# Redesigning a minibinder against a bacterial HTH arsR-type domain-containing protein

Target sequence: MNYEKLALILKALADSKRLKIVDILSCGTMCACDILEHFDFTQPTLSHHMKVLEKAGIVCVTKNGLWHYYALTETFVEEFNGSMQQLFSSESSCICHETSQCSPKGKTEANANG

Starting minibinder: GIYAEFERFVNQHPEVARRLRELKNASPFQRSDAFEELLEAVAARVKDQPEAYPYVEILDDIYDEVEAAQ

Folding the sequences together gives this model.
Amino acid sequence: MNYEKLALILKALADSKRLKIVDILSCGTMCACDILEHFDFTQPTLSHHMKVLEKAGIVCVTKNGLWHYYALTETFVEEFNGSMQQLFSSESSCICHETSQCSPKGKTEANANG
Amino acid sequence: GIYAEFERFVNQHPEVARRLRELKNASPFQRSDAFEELLEAVAARVKDQPEAYPYVEILDDIYDEVEAAQ
């Protein structure tokens, strides 16, 4: 678990406007103009939010002619979901070395049969 | 240069100066909202002045500095 990288990602997502941007981009690549139609703020504010998301590895920018296009980084969703599952898992990789309270194997968790 | 121009701009606009102080005093949880309000206050005062666009970049640098200091 890379706690420092996960914390950077969580800080980047801890803003309602940035969560909405990520939600919009889950539908596919979009340009700044189309993204701005969902918000009351202006392009400088969008640019700031995109820099925060880009530094955290959540979005990437591609240039096509005069237009900048934004998309979710290809691996972000899988890596983030995996990290959250590991963080909240009561199973392997628990850091509570001395207490041995880290294994839920007995009473509660069978694998999902589905 | 551009930082000197930005400093004069801040001094001429008390609301911008107030929001900048609020950003520097904001808790980590409130910092994003405080910065957005500062950006919008600056943008509202420069939207017809393209040469003022670098002020937004200076503000982004300030934001990064505040985040990194913690």
């Amino acid at each position: 678990m890379n706690y420092e990288k996960l914390a950077l990602i969580l800080k980047a997502l801890a803003d309602s406007k940035r969560l909405k941007i990520v939600d919009i981009l889950s539908c596919g690549t979009m340009c700044a103009c189309d993204i701005l139609e969902h918000f009351d703020f202006t392009q400088p504010t969008l640019s700031h939010h995109m820099k925060v998301l880009e530094k955290a590895g959540i979005v990437c920018v591609t240039k096509n002619g005069l237009w900048h296009y934004y998309a979710l980084t290809e691996t972000f969703v899988e890596e983030f979901n995996g990290s959250m599952q590991q963080l909240f898992s009561s199973e392997s990789s628990c850091i509570c070395h001395e207490t041995s309270q880290c294994s839920p194997k007995g009473k509660t968790e069978a694998n999902a049969n589905g | 240069g551009i930082y000197a121009e930005f400093e004069r701009f801040v001094n001429q606009h008390p609301e911008v100066a107030r929001r900048l102080r609020e950003l520097k005093n904001a808790s980590p949880f409130q910092r994003s909202d405080a910065f957005e309000e500062l950006l919008e206050a600056v943008a509202a005062r420069v939207k017809d002045q393209p040469e003022a666009y670098p002020y937004v970049e200076i503000l982004d640098d300030i934001y990064d500095e505040v985040e990194a200091a913690q």

All structures and binding effects described here were computed, and none was measured in an experiment.

## S32A, L39R, A43Q and Y63D

In the binder's third helix, S32 hydrogen-bonded to target D15 and R18, L39 packed against target T45 and H48, and A43 grazed target T42 and P44. Y63, in the fourth helix, also lay against H48. The mutant replacing all four showed far poorer predicted binding and had no reliable pose. Losing the serine hydroxyl or charging two packing positions could have been responsible, but the effects could not be separated.

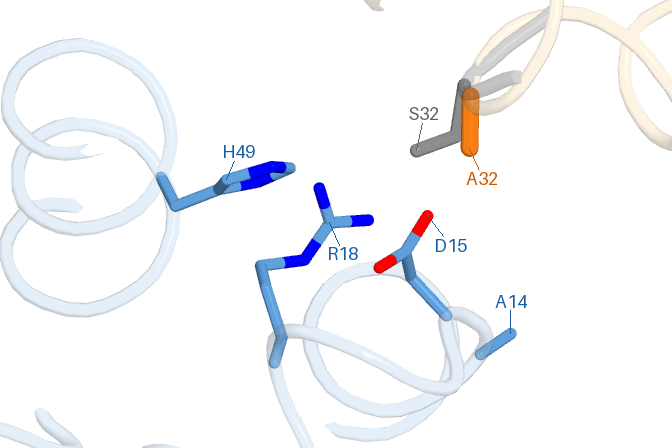
S32A laid onto the earlier design's pose near target D15 and R18, with the old side chain gray, the new one orange and target residues blue. Each close-up shows one of several predicted models, with close polar atoms joined by dashes; the text follows the consensus of the predictions, so the two can differ.

## S32K

This substitution put a long, positive side chain in place of the serine that linked target D15 and R18. Predicted binding fell steeply, and the mutant could not be placed with confidence. Lysine might have paired with D15, but it probably crowded the site and repelled R18.

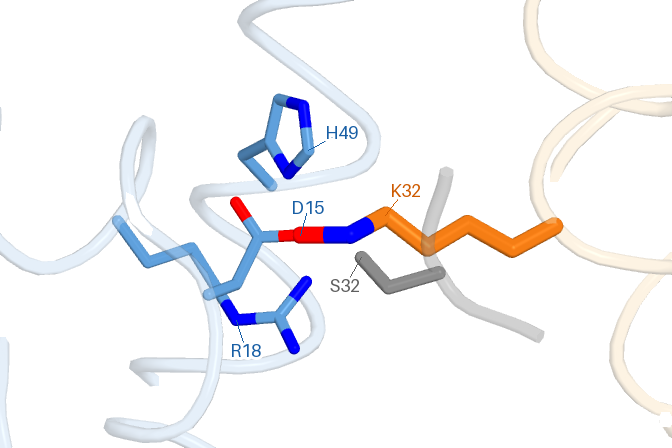
S32K beside target D15, R18 and H49.

## Y63R

Arginine replaced the binder tyrosine that rested against target H48. The mutant was expected to bind far less strongly than the incumbent, still the starting design. No dependable pose emerged, but a flexible, charged chain was plausibly a poor stand-in for a flat ring against histidine.

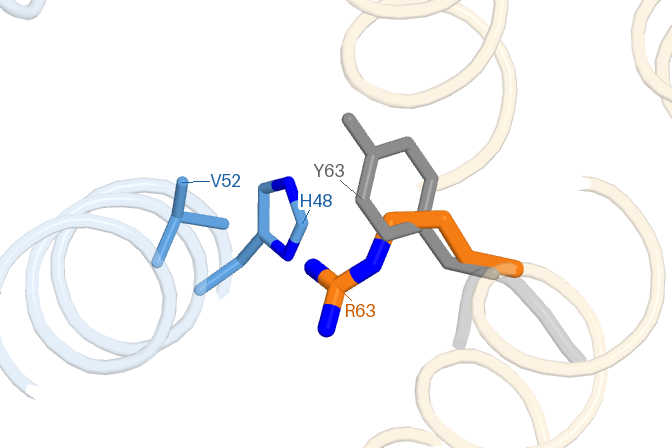
Y63R laid onto the earlier design's pose, with target H48 and V52.

## D33G

Binder D33, in the third helix, formed a salt bridge with target K17 while sitting near the like charge of target D15. With glycine there, the modelled binder associated about as readily as the incumbent, which was kept. G33 made no lasting target contact, so the lost attraction and the relieved repulsion may have roughly cancelled.

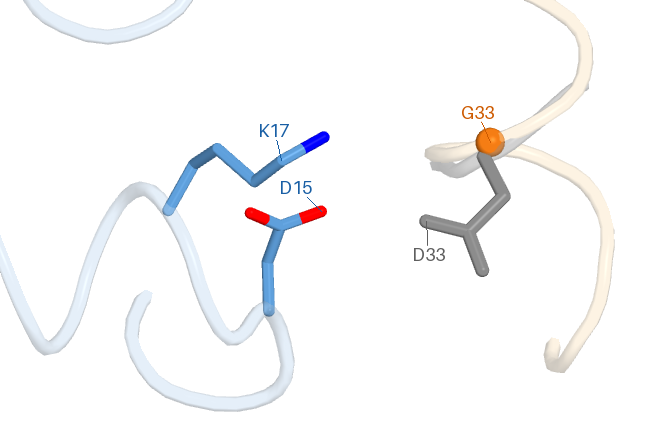
D33G near target D15 and K17.

## F35Y, E36D and L39V

These substitutions added a hydroxyl to binder F35, which packed on target H48, and shortened two neighbors. E36 had paired with target K17 and touched T45, while L39 had covered T45 and H48. The computed result was a large loss in affinity, with no trustworthy pose. Valine's shorter reach and weaker helix preference offered one possible explanation, though no substitution was isolated.

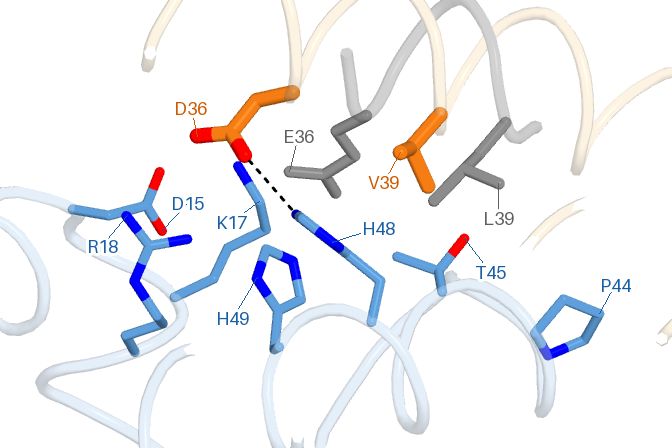
E36D and L39V with target K17, T45, H48 and nearby residues.

## Y63F

Phenylalanine removed only the hydroxyl from the binder ring lying on target H48. This mutant showed essentially unchanged predicted binding and was not carried forward. F63 still packed against H48. Together with the arginine result, that suggested the ring mattered and its hydroxyl did not.

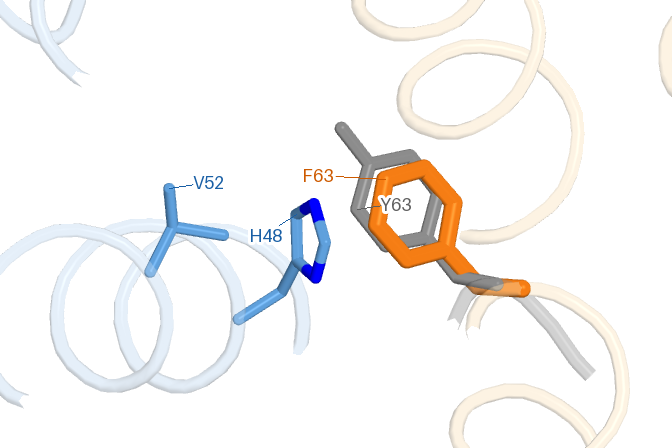
Y63F next to target H48 and V52.

## E36K, V56H, Y63I and D64E

One substitution reversed the charge of binder E36, the partner of target K17. The others lay in the fourth helix, where V56 brushed target P44, Y63 met H48 and D64 paired with K55. Modelled binding went down sharply, and the pose was uncertain. A lysine facing K17 and the missing ring at 63 were both reasonable suspects.

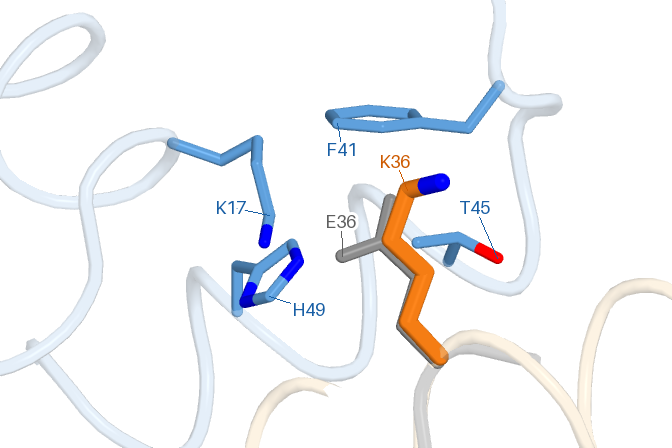
E36K laid onto the earlier design's pose, near target K17, T45 and H49.

## E36W, D60T and D64V

Binder E36, D60 and D64 formed salt bridges with target K17, K51 and K55, respectively, and all three became uncharged. The mutant was predicted to bind much more weakly and had no credible pose. The target's lysines had probably lost useful partners, although the bulk of tryptophan could also have interfered.

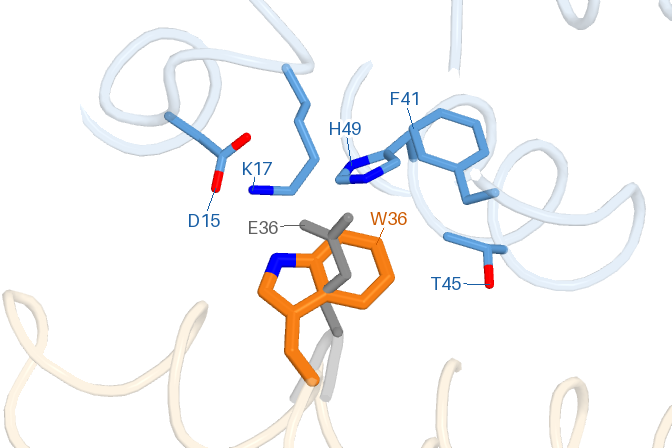
E36W among target K17, F41, T45 and H49.

## D33S

Serine offered a small, neutral, polar replacement for the binder aspartate near target D15 and K17. In the prediction, the mutant associated about as readily as the incumbent, which stayed in place. S33 only grazed D15 and lacked the salt bridge. As with glycine, this implied that the charge at 33 brought little net benefit.

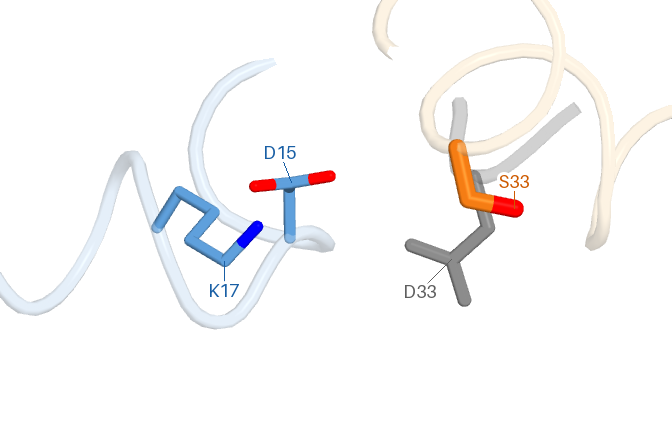
D33S beside target D15 and K17.

## L39M, E40D, D60E and Y63T

Binder E40, in the third helix, packed on target F41 and hydrogen-bonded to T45 and to the side chain and backbone of T42. It was shortened, while L39 and Y63, both on target H48, were replaced and D60, opposite K51, was lengthened. The outcome was a plain loss in computed affinity. Without a reliable pose, poorer packing around H48 could only be suspected.

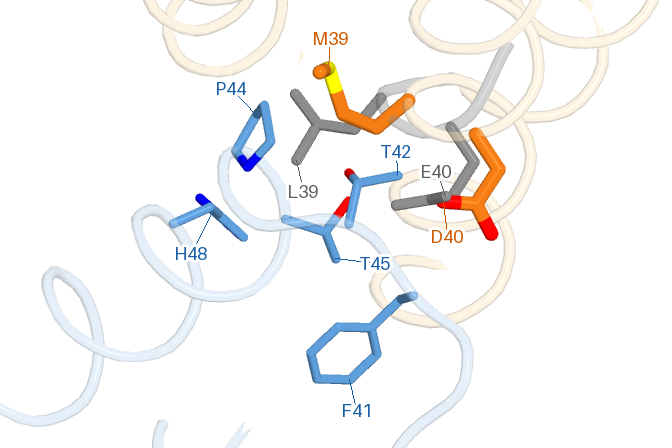
E40D and L39M with target F41, T42, P44, T45 and H48.

## F35P

Proline replaced the third-helix phenylalanine that packed against target H48. The mutant showed much poorer predicted binding, and its placement was unresolved. Proline cannot donate a backbone hydrogen bond, so it likely distorted the helix as well as removing a broad contact surface.

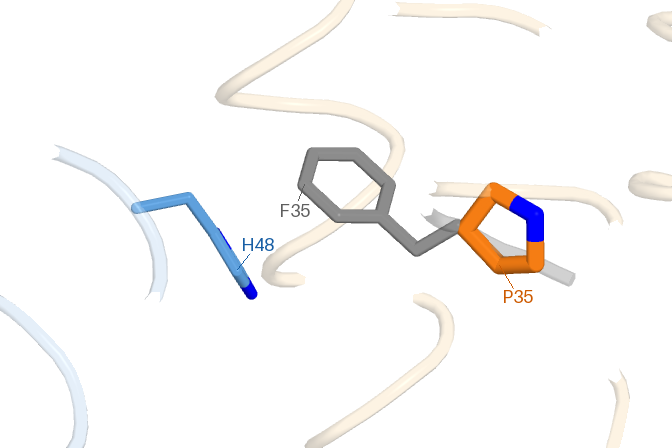
F35P opposite target H48.

## L39E, E40L and V56F

This mutant put a charge where binder L39 covered target T45 and H48, and a hydrocarbon where E40 hydrogen-bonded to T42 and T45. It also enlarged V56, at the edge of target P44. Computed binding dropped a long way, leaving no convincing pose. Swapping polar and nonpolar character at 39 and 40 probably mismatched both sites, and V56F could not be judged separately.

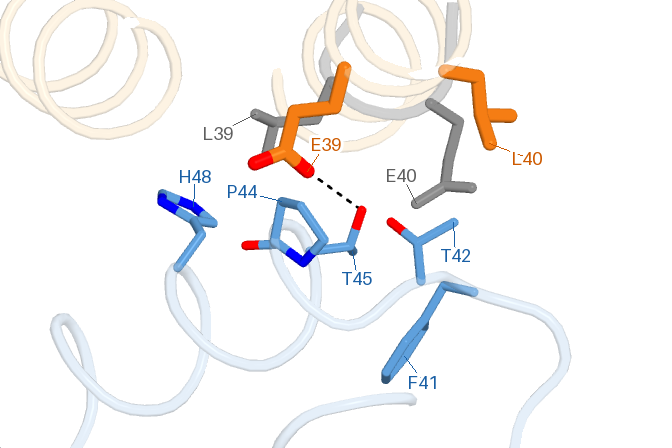
L39E and E40L facing target F41, T42, T45 and H48.

## S32H, E40H and Y63D

Histidines replaced binder S32 and E40, which hydrogen-bonded to target D15 and R18 and to T42 and T45, respectively. Aspartate replaced Y63 on target H48. The mutant was expected to bind far less strongly and gave no dependable pose. Bulky rings may have fitted the polar sites badly, and the aromatic contact at 63 was gone too.

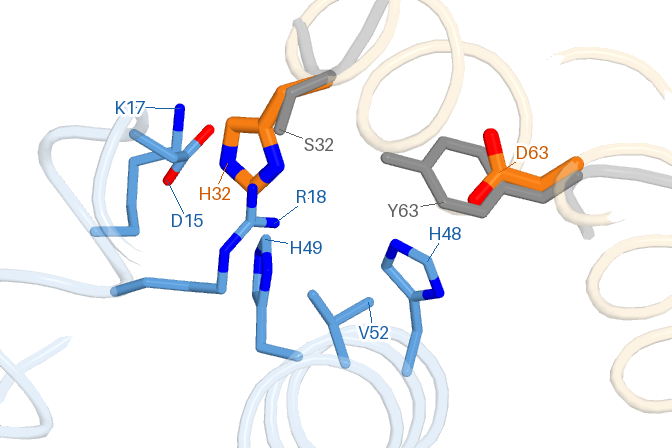
S32H and Y63D laid onto the earlier design's pose, with target D15, R18, H48 and V52.

## E40D

Here the binder glutamate contacting target F41, T42 and T45 was shortened by one carbon, with nothing else changed. The modelled mutant associated more readily than the starting design and became the incumbent.

D40 itself only grazed T42. Elsewhere, binder F29 gained packing on target A14, S32 traded its contacts with D15 for a hydrogen bond to H48, and L39 moved from H48 to P44. The shorter acid may have let the helix settle differently, but the contacts did not clearly explain the gain.

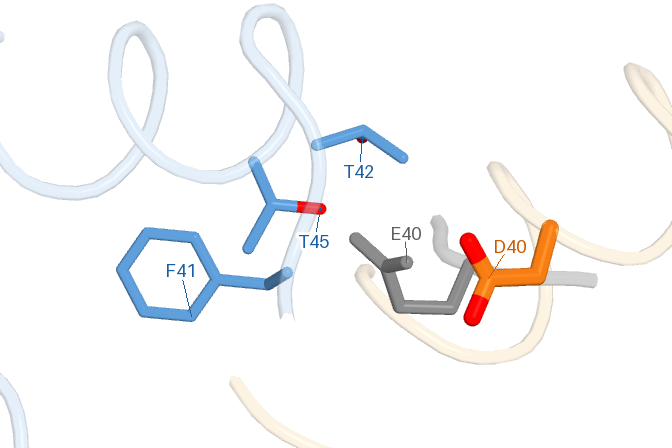
E40D near target F41, T42 and T45.

## F35M, E36D and D60E

In the new incumbent, binder F35 packed on target H48, E36 contacted K17 and T45, and D60 scarcely reached K51. Substituting all three gave a gain in predicted affinity, and this mutant took over as incumbent, retaining D40.

The pose shifted. M35 kept the packing on H48, while D36 held both earlier contacts and added a hydrogen bond to target H49. The longer E60 packed on H48 and K51, hydrogen-bonding to the first and forming a salt bridge with the second. Binder S32 and L39 returned to D15 and H48, D40 met F41, and the contacts newly gained with E40D disappeared.

Better-matched acid lengths plausibly helped, though the credit belonged to the set. E36D and D60E had each appeared in a weaker mutant, a reminder that a combination says little about each member.

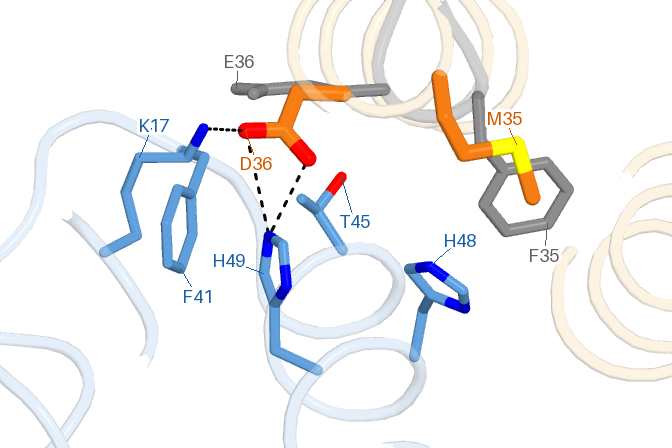
E36D and F35M with target K17, T45, H48 and H49.

## Y3R, S32D and V56F

Binder Y3, in the first helix, had no steady target contact, S32 hydrogen-bonded to target D15, and V56 lightly touched P44. With all three replaced, predicted binding stayed about level, and the incumbent was retained.

R3 made no steady contact either. D32 formed a salt bridge with target R18 but pressed against the like-charged D15. F56 packed on P44 and Y63 regained H48, while binder Q49 and Y53 left P44 and Q49 lost its hydrogen bond to target Q43. Gains and losses may have balanced.

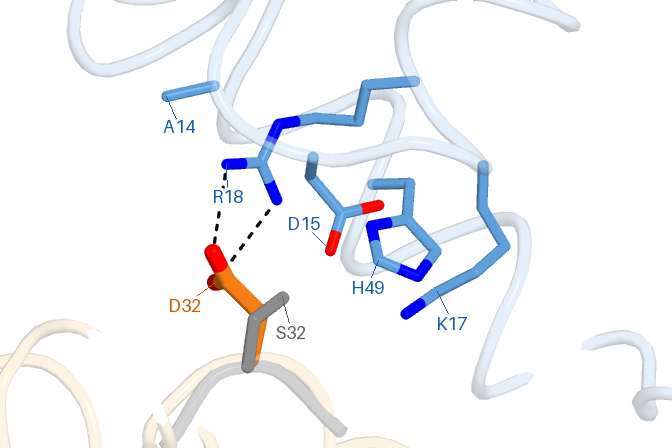
S32D, one of the three substitutions, near target D15, K17 and R18.

## S32D

Aspartate alone now replaced the binder serine bonded to target D15. This mutant was predicted to bind less strongly than the incumbent. D32 again paired with R18 near D15, and binder Q49 and Y53 again lost their contacts, although L39 and V56 gained packing on P44 and Y63 on H48.

Repulsion from D15 and the lost hydrogen bond probably outweighed the salt bridge. The comparison also suggested that Y3R or V56F had offset this cost in the previous mutant, more plausibly V56F, which touched the target.

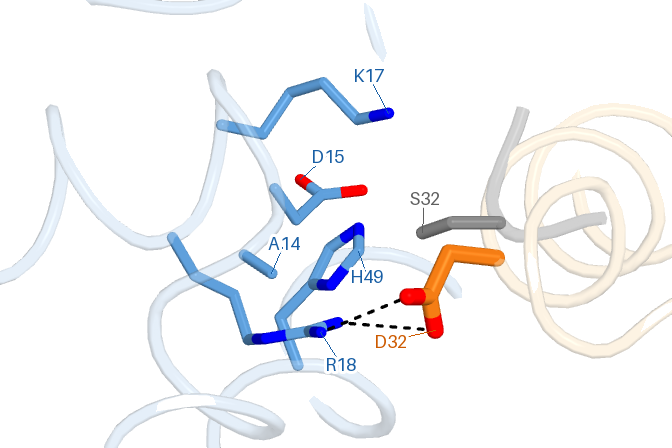
S32D alone, with target A14, D15, K17, R18 and H49.

## F29L, Q30E, Y55F and V56F

Binder F29 and Q30 in the third helix and Y55 in the fourth had no steady target contacts, while V56 just reached target P44. The modelled mutant associated more readily than the incumbent and replaced it.

Of the new residues, only F56 held a contact, packing on P44. Binder Y63 regained H48 and D64 paired with K55, while Q49 and Y53 lost their target contacts. An aromatic ring suits proline's nonpolar face, making V56F the likeliest contributor, but it was never tested alone and the others could have acted indirectly.

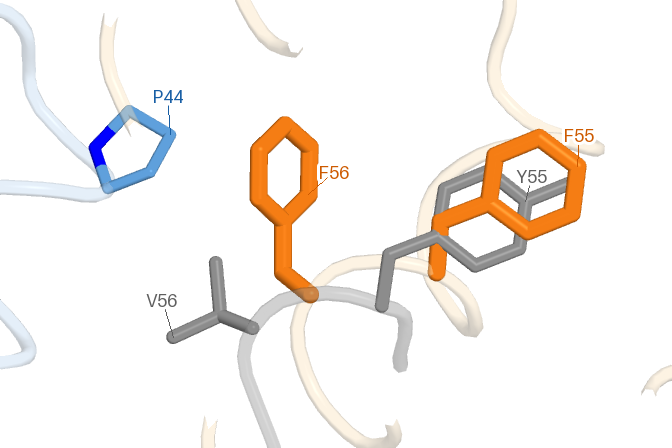
V56F and Y55F with target P44.

## The resulting design

The best design carried F29L, Q30E, F35M, E36D, E40D, Y55F, V56F and D60E. Its predicted binding was far better than that of the start, with a confidently modelled interface. In this structure, binder D40 made the hydrogen bonds to target T42 and T45 once made by E40, and E60 contacted H48 without the K51 salt bridge.

Final sequence: GIYAEFERFVNQHPEVARRLRELKNASPLERSDAMDELLDAVAARVKDQPEAYPFFEILEDIYDEVEAAQ

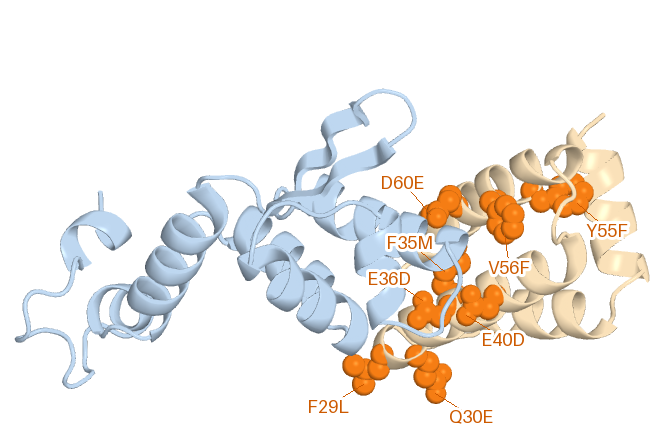
The whole final complex, with the target pale blue, the binder pale orange and side chains that differ from the start as orange spheres.

## What this target wants from a binder

The predictions favored nonpolar packing around target H48 and T45, supplied by binder M35, L39 and an aromatic ring at 63, either tyrosine or phenylalanine. Phenylalanine at 56 appeared to suit target P44.

Around that core, they favored acids of suitable reach: binder D36 for target K17 and H49, D40 for T42 and T45, E60 for H48, and D64 for K55. Support for most of these came from combined substitutions and modelled contacts. Small, neutral serine suited position 32, between target D15 and R18, whereas 33 tolerated losing its charge.

The predictions argued against either charge at 32, proline at 35 and arginine at 63. Less directly, they also discouraged charging position 39 or stripping away the acids that faced the target's lysines.